Client: The target is small ribosomal subunit protein bS6 from an Anaerolineae bacterium: MNEYELMYIVHPEADKDGVTVVSEQLASWISEQGGEISKTNVWGRRKLAYAIKKQTEGTYVVVDLKLDGEALSEVERNVKLHEQVLRYMFIRKDN

The starting binder is a nanobody: QVQLVESGGGLAKPGGSLRLSCVATGTIYYILVMGWYRQAPGKDRELVAEIDIFRDTNYADSVKGRFTISRDDAKNAVYLQMSDLKSEDTAVYYCNIEAILSPSNPGESYDYWGQGTRVTVSS

Computed backbone of the complex, before any changes:
Amino acid sequence: MNEYELMYIVHPEADKDGVTVVSEQLASWISEQGGEISKTNVWGRRKLAYAIKKQTEGTYVVVDLKLDGEALSEVERNVKLHEQVLRYMFIRKDN
Amino acid sequence: QVQLVESGGGLAKPGGSLRLSCVATGTIYYILVMGWYRQAPGKDRELVAEIDIFRDTNYADSVKGRFTISRDDAKNAVYLQMSDLKSEDTAVYYCNIEAILSPSNPGESYDYWGQGTRVTVSS
Repeated sequence: MNEYELMYIVHPEADKDGVTVVSEQLASWISEQGGEISKTNVWGRRKLAYAIKKQTEGTYVVVDLKLDGEALSEVERNVKLHEQVLRYMFIRKDN
Repeated sequence: QVQLVESGGGLAKPGGSLRLSCVATGTIYYILVMGWYRQAPGKDRELVAEIDIFRDTNYADSVKGRFTISRDDAKNAVYLQMSDLKSEDTAVYYCNIEAILSPSNPGESYDYWGQGTRVTVSS
């Protein structure tokens, strides 16, 4: 398994409960692929440098996870298609 | 103590090239935005280029197609490749970052500025 850091931005219409729902959906996708989350850190609502999907702010969330490299594309597909996720990126980490 | 160290400025001829570098040192958790601003004598400081953590870029119209910004997060560095330089590009160029310093306070970000590096374009 590889270690990754996932940063994503949740649509500002989502309150704390809405962010939790997105986080739980993401955890389910990772678990379905045999991965695990070691930490989720909600950075909070922040203004964006540029509008993304007509939004000028969003909630930043950072997740530390372990996942097989072959499974990453399936998790990424689900994140990319989620309408409440404005932006995301995965960073591979060294052990 | 975050410090920005700029380099690469100097004298160029019209049509020439320069590459500016800026390295952030100190305890930094994430750098959300990195950028270059410039100020010519008697003018306001203006944005030249910026690049966010997702690699989305924004350029001033006056430099589009001639300047390229890039970042290297392993080195906490931002670069400005300047090509086809014009006399209008003469200015002091400032590096700027917006950074989060600690995982304990990820909702707080801070702006830091470099001391500036002078670029002069003249025949």

Where do they meet?

Consultant: Mostly on the target's strands, where Met7, Ile9, Trp43 and Met89 offer nonpolar surface alongside charged Glu5, Arg46 and Arg87. A target loop adds Ala49 and Tyr50. The binder's CDR1 lies against target Trp43, CDR2 covers target Met7, Met89 and Arg87, and CDR3 reaches target Trp43 and Arg46. Numbering is sequential along each chain, with no antibody scheme. Every structure and effect here is computed rather than measured.

Client: Is mutating binder Tyr30 to Arg likely to strengthen binding?

Consultant: No, it is predicted to be about neutral. In CDR1, Tyr30 hydrogen-bonds to target Glu5 and rests against Met7 and Trp43. Arginine forms a salt bridge with Glu5 and keeps Trp43 but loses Met7, perhaps an even trade. The starting sequence remains the working design.

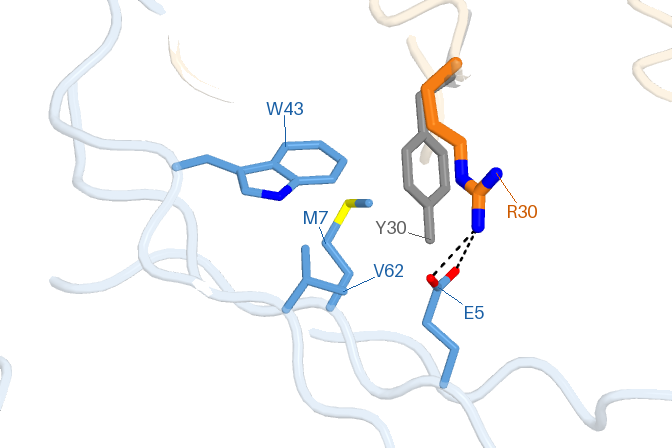
Tyr30 to Arg, with the old side chain gray, the new one orange, and target Glu5, Met7, Trp43 and Val62 blue. The close-ups each come from a single predicted structure, whose polar contacts are dashed; only those that persist from model to model count as bonds in the text.

Client: Characterise the binding outcome of Leu32 to Thr with Phe54 to Ile.

Consultant: Impaired binding is predicted, so neither is kept. Binder Leu32 only grazes target Trp43 and Arg46, but Phe54 in CDR2 nestles among target Met7, Ile9, Arg87, Tyr88 and Met89. Losing that ring may be costly, though the variant has no reliable structure and either mutation could be responsible.

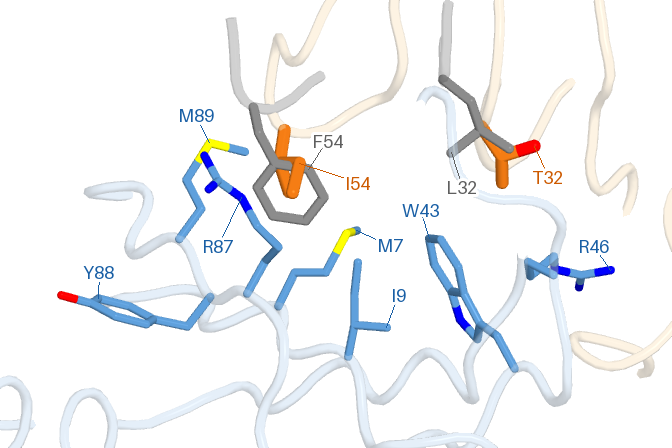
Phe54 to Ile and Leu32 to Thr, with target Met7, Ile9, Trp43 and Arg87.

Client: How would Phe54 to Ile, Asp56 to Ser and Asn58 to Tyr change the interaction?

Consultant: They would be expected to weaken it, and are dropped. This CDR2 step removes the Phe54 ring and Asp56's salt bridge to target Arg87, and replaces a residue lying against target Tyr50. The new contacts are uncertain, and the effects can't be separated.

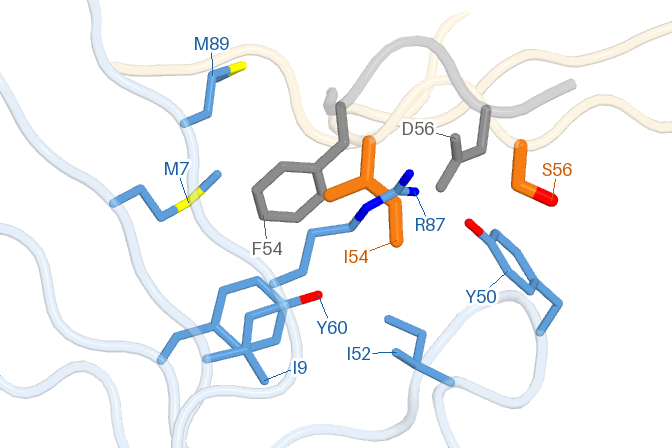
Phe54 to Ile and Asp56 to Ser, with target Met7, Ile9, Tyr50 and Arg87.

Client: Are Tyr30 to Met, Asp56 to Ser and Thr57 to Phe likely to strengthen binding?

Consultant: No, predicted binding weakens, so the working design stands. Methionine lacks the hydroxyl to offer target Glu5, serine lacks the charge to pair with target Arg87, and phenylalanine adds bulk where Thr57 brushes target Tyr50. Any could matter, as the variant can't be placed confidently.

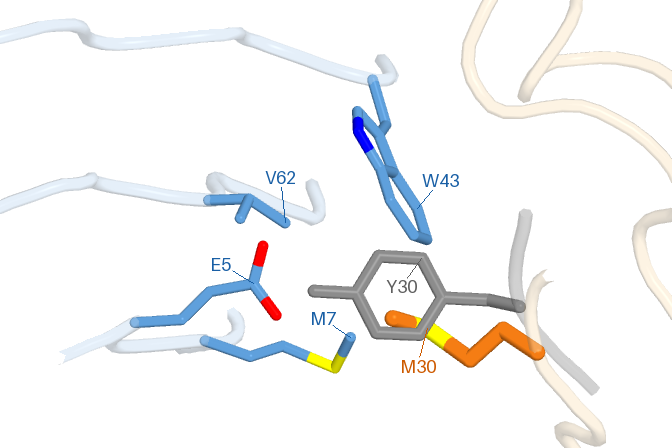
Tyr30 to Met, with target Glu5, Met7, Trp43 and Val62.

Client: What is the outcome of Ile53 to Val, Asn58 to Arg and Glu108 to Arg?

Consultant: Essentially unchanged binding in the prediction, and none is adopted. Valine keeps target Met7 but loses Met89. Binder position 58 swaps target Tyr50 for a faint touch on Ala49, while position 108 in CDR3 skims target Arg46 with either charge.

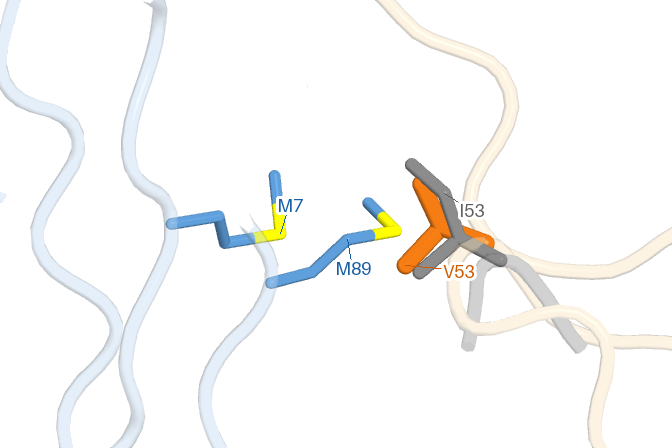
Ile53 to Val, with target Met7 and Met89.

Client: How would Tyr30 to Phe with Phe54 to Tyr change the interaction?

Consultant: They would weaken it, as modelled, and are set aside. One removes the hydroxyl from the partner of target Glu5; the other adds a hydroxyl to the ring beside target Met7 and Ile9. Either could be unfavorable, but there is no dependable structure to say which.

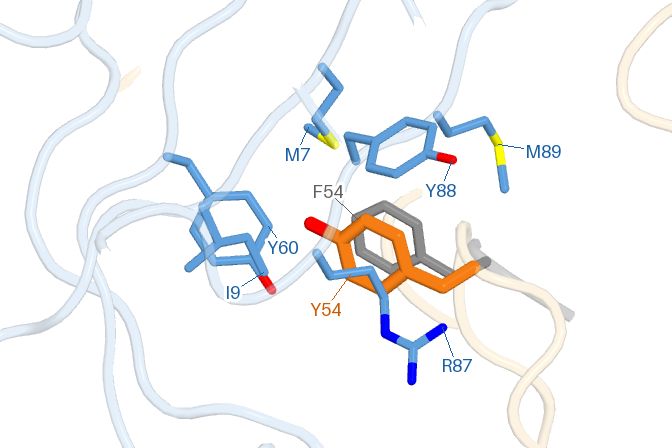
Phe54 to Tyr, with target Met7, Ile9, Tyr60 and Arg87.

Client: Is Phe54 to Leu alone likely to strengthen binding?

Consultant: No, it is predicted to weaken it, so Phe54 stays. Leucine's contacts are unresolved, but since it is also nonpolar, the patch around target Met7, Ile9 and Tyr88 seems to need the breadth or shape of a phenyl ring.

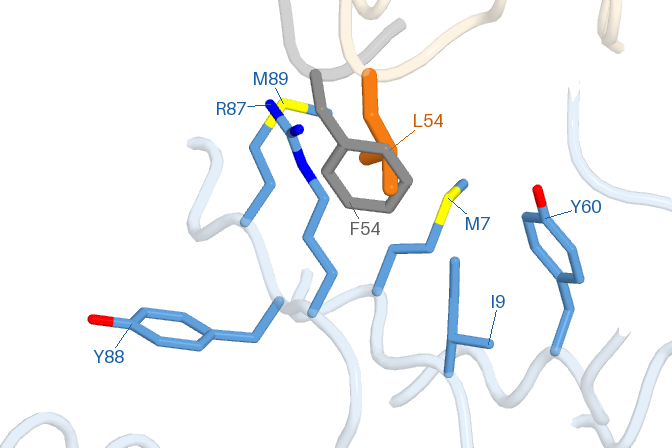
Phe54 to Leu, with target Met7, Ile9, Tyr88 and Met89.

Client: Characterise the outcome of Ile53 to Leu.

Consultant: Predicted binding is about the same, and Ile53 stays. Like valine, leucine holds target Met7 and lets go of Met89, suggesting that isoleucine's contact with Met89 contributes little.

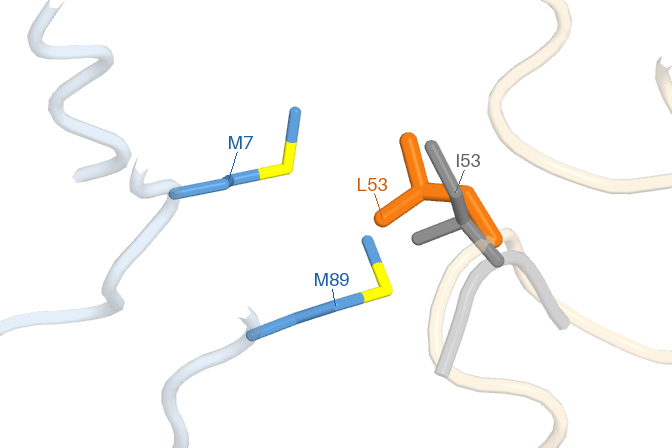
Ile53 to Leu, with target Met7 and Met89.

Client: How would Asp52 to Thr with Ile53 to Trp change the interaction?

Consultant: They would be expected to strengthen it, and both enter the working design. Thr52 settles against target Tyr50, which aspartate hardly reaches. Trp53 keeps target Met7 and Met89 and extends to Ile91. Elsewhere, binder Tyr30, Phe54 and Arg55 gain packing against target Glu5, Tyr60 and Met89 respectively, while binder Glu50 and Asn58 lose target Tyr50. Broader nonpolar coverage plausibly helps, though neither mutation can take sole credit.

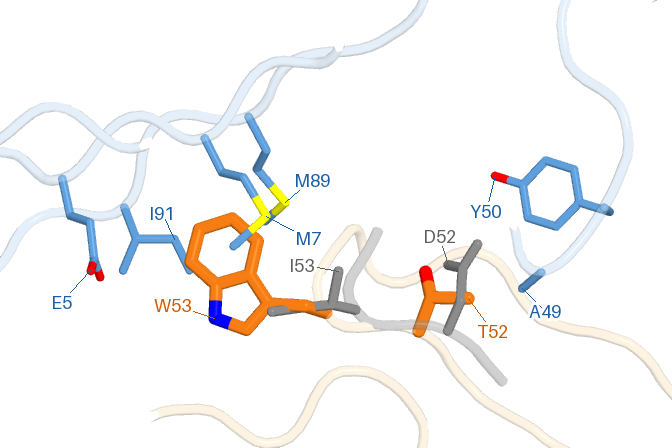
Ile53 to Trp and Asp52 to Thr, with target Met7, Tyr50, Met89 and Ile91.

Client: Is Asp56 to Gln likely to strengthen binding?

Consultant: No, it is predicted to weaken it greatly. In the working design, Asp56 forms a salt bridge with target Arg87, and both touches and hydrogen-bonds to target Tyr50. Glutamine is longer and uncharged, so it probably can't sustain that arrangement, although its placement is unknown. Asp56 stays.

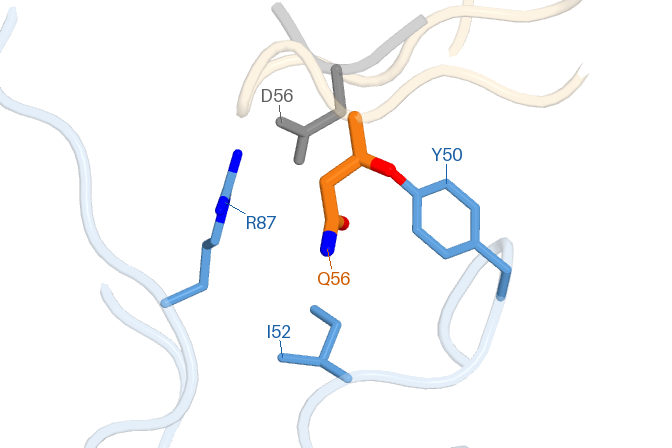
Asp56 to Gln, with target Tyr50, Ile52 and Arg87.

Client: Characterise the outcome of Leu32 to Asp.

Consultant: Severely impaired binding is predicted, so leucine remains. This CDR1 residue now lies against target Trp43. The variant gives no trustworthy structure, but burying a carboxylate beside that ring would presumably be costly.

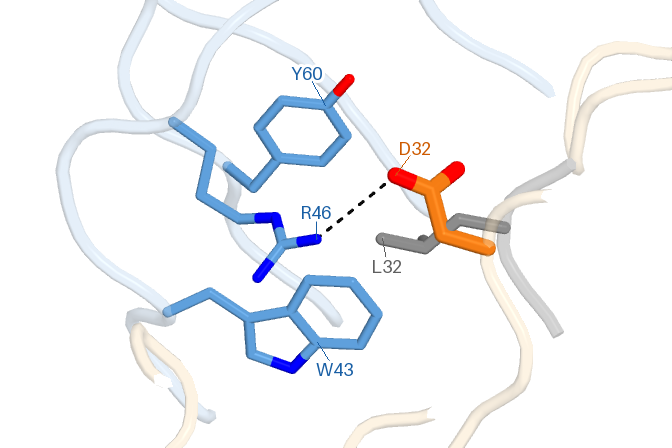
Leu32 to Asp, with target Trp43, Arg46 and Tyr60.

Client: How would Tyr29 to Trp, Leu32 to Glu and Gly107 to Lys change the interaction?

Consultant: They would weaken it sharply, by prediction, and are discarded. Binder Tyr29 and Leu32 both lean on target Trp43, and Gly107 makes a backbone hydrogen bond with target Arg46. Another acid at position 32 is a reasonable suspect, but the new contacts are unknown and all three may contribute.

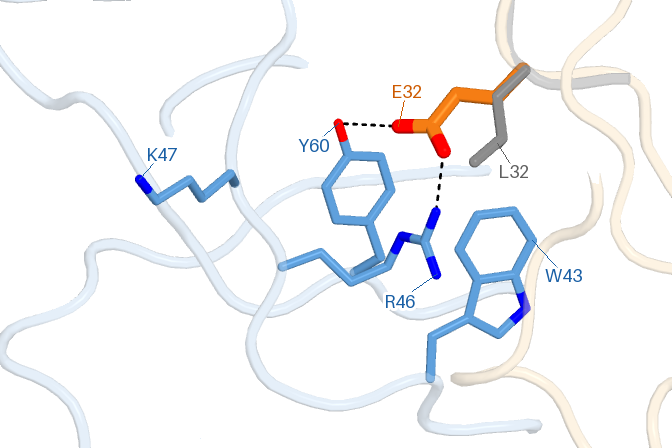
Leu32 to Glu, with target Trp43, Arg46, Lys47 and Tyr60.

Client: Is binder Glu50 to Met likely to strengthen binding?

Consultant: Yes, predicted binding improves, and Met50 is carried forward. The glutamate in CDR2 has no consistent target contact by now, and methionine only grazes target Ala49, so contacts explain little. Removing an unpaired charge near the interface may help.

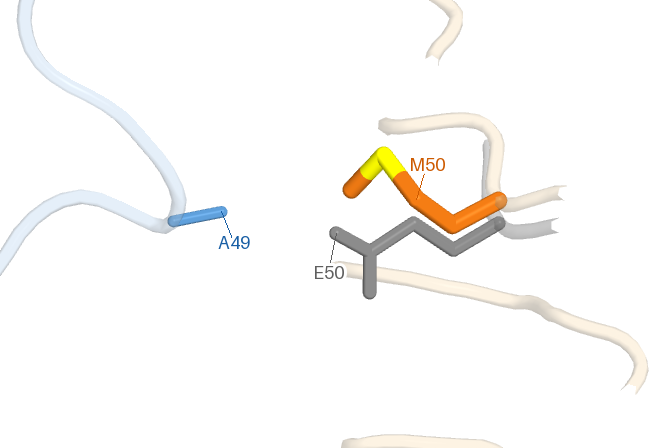
Glu50 to Met, with target Ala49.

Client: What is the outcome of Asn58 to Arg, Ile100 to Val and Glu108 to Arg?

Consultant: Improved binding is predicted, and all three are kept. Their own contacts hardly change: position 58 has no stable partner, 100 stays on target Trp43, and 108 skims target Arg46. Elsewhere, binder Tyr30 gains target Val62, and binder Pro103 gains a backbone hydrogen bond with target Asn41. The smaller valine may let the loops settle differently, but no step isolates it.

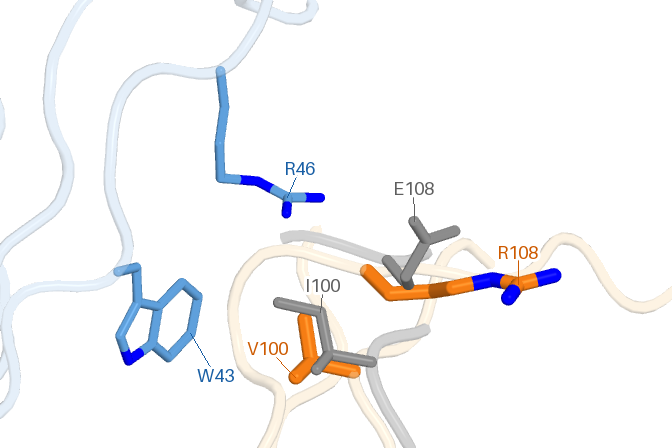
Ile100 to Val and Glu108 to Arg, with target Trp43 and Arg46.

Client: How would Tyr29 to Arg, Leu32 to Phe and Thr52 to Lys change the interaction?

Consultant: They would be expected to weaken it greatly, so none is retained. Binder Tyr29 and Leu32 sit against target Trp43, and Thr52 against target Tyr50. Two long, charged side chains and a bulkier ring may disrupt that fit, though no reliable structure shows how.

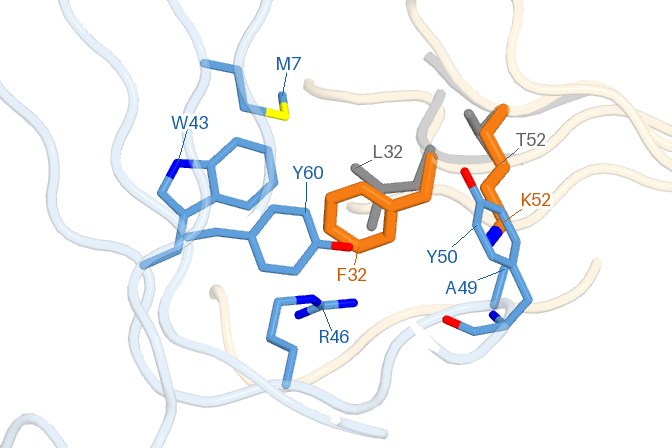
Leu32 to Phe and Thr52 to Lys, overlaid on the working design's pose, with target Trp43, Arg46 and Tyr50.

Client: Is Leu32 to Gly likely to strengthen binding?

Consultant: No, a large loss is predicted, and Leu32 stays. Glycine removes the side chain that meets target Trp43 and may loosen CDR1. The resulting geometry is uncertain, but together with the aspartate result, this suggests leucine supplies useful nonpolar bulk beyond simply being uncharged.

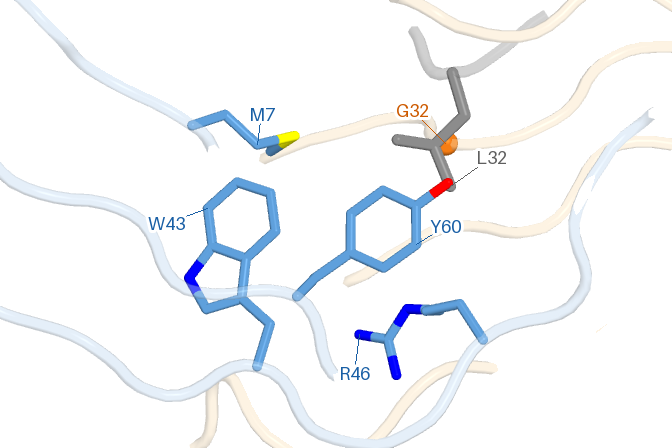
Leu32 to Gly, with target Met7, Trp43, Arg46 and Tyr60.

Client: Characterise the outcome of Gly107 to Ala with Asp111 to Tyr.

Consultant: Computed binding improves, and both CDR3 mutations join the working design. Alanine preserves the backbone hydrogen bond with target Arg46, and position 111 has no lasting target contact either way. The contacts don't explain the gain; a steadier loop is one possibility.

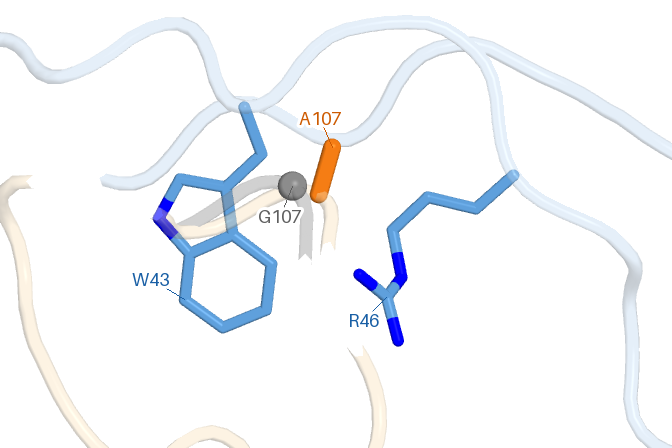
Gly107 to Ala, with target Trp43 and Arg46.

Client: How would Phe54 to Leu change the interaction in this working design?

Consultant: It would weaken it severely, as modelled, so Phe54 is retained. The ring now contacts target Met7, Ile9, Tyr60, Arg87 and Tyr88, with a backbone hydrogen bond to Arg87 alongside. The leucine variant again can't be placed reliably, and the gains elsewhere apparently don't make the ring dispensable.

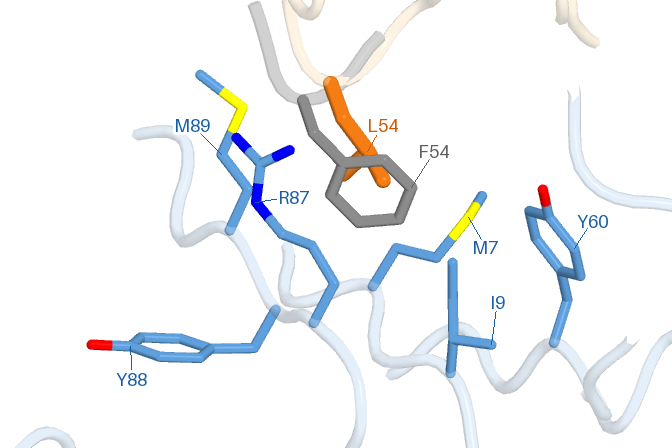
Phe54 to Leu, with target Met7, Ile9, Tyr60, Arg87 and Tyr88.

Client: Are Trp53 to Phe and Arg58 to Met likely to strengthen binding?

Consultant: No, they are predicted to weaken it, and neither is kept. Phenylalanine holds target Met7 and Ile91 but loses Glu5 and Met89. Binder Arg58 by now rests against target Tyr50, which methionine scarcely reaches. Both cover less of the target, so either could account for the loss.

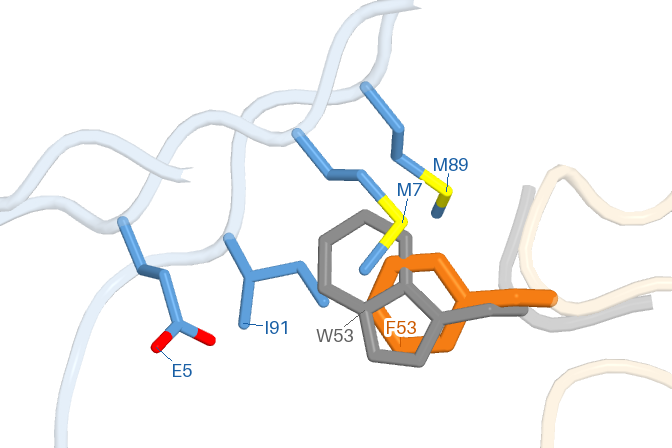
Trp53 to Phe, with target Glu5, Met7, Met89 and Ile91.

Client: Which design comes out best overall?

Consultant: The one carrying Glu50 to Met, Asp52 to Thr, Ile53 to Trp, Asn58 to Arg, Ile100 to Val, Gly107 to Ala, Glu108 to Arg and Asp111 to Tyr. It is predicted to bind far better than the start, with a confidently modelled interface.

Its sequence is: QVQLVESGGGLAKPGGSLRLSCVATGTIYYILVMGWYRQAPGKDRELVAMITWFRDTRYADSVKGRFTISRDDAKNAVYLQMSDLKSEDTAVYYCNIEAVLSPSNPARSYYYWGQGTRVTVSS

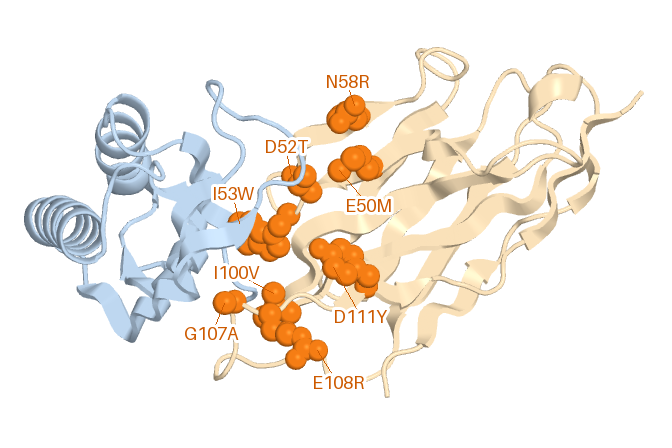
The final complex, with the target pale blue, the binder pale orange, and side chains that differ from the start as orange spheres.

Client: What does this target want from a binder?

Consultant: The predictions favor aromatic coverage around target Met7. Binder Phe54 fits the patch by target Ile9 and Tyr60, Trp53 reaches target Met89 and Ile91, and Tyr30 combines packing with a hydrogen bond to target Glu5. Around target Trp43, they favor the binder's medium-sized, nonpolar Leu32, accompanied by Tyr29, Val100 and Pro106.

The target's arginines take acidic partners: binder Asp56 for Arg87 and binder Glu98 for Arg46, the latter supported by CDR3 hydrogen bonds, although Glu98 itself is never varied. Target Tyr50 is met by binder Met50, Thr52, Asp56 and Arg58.

The clearest things to avoid, judging from single mutations, are leucine in place of Phe54, glutamine in place of Asp56, and aspartate or glycine in place of Leu32. The predictions favor keeping those three binder residues and extending nonpolar coverage around them.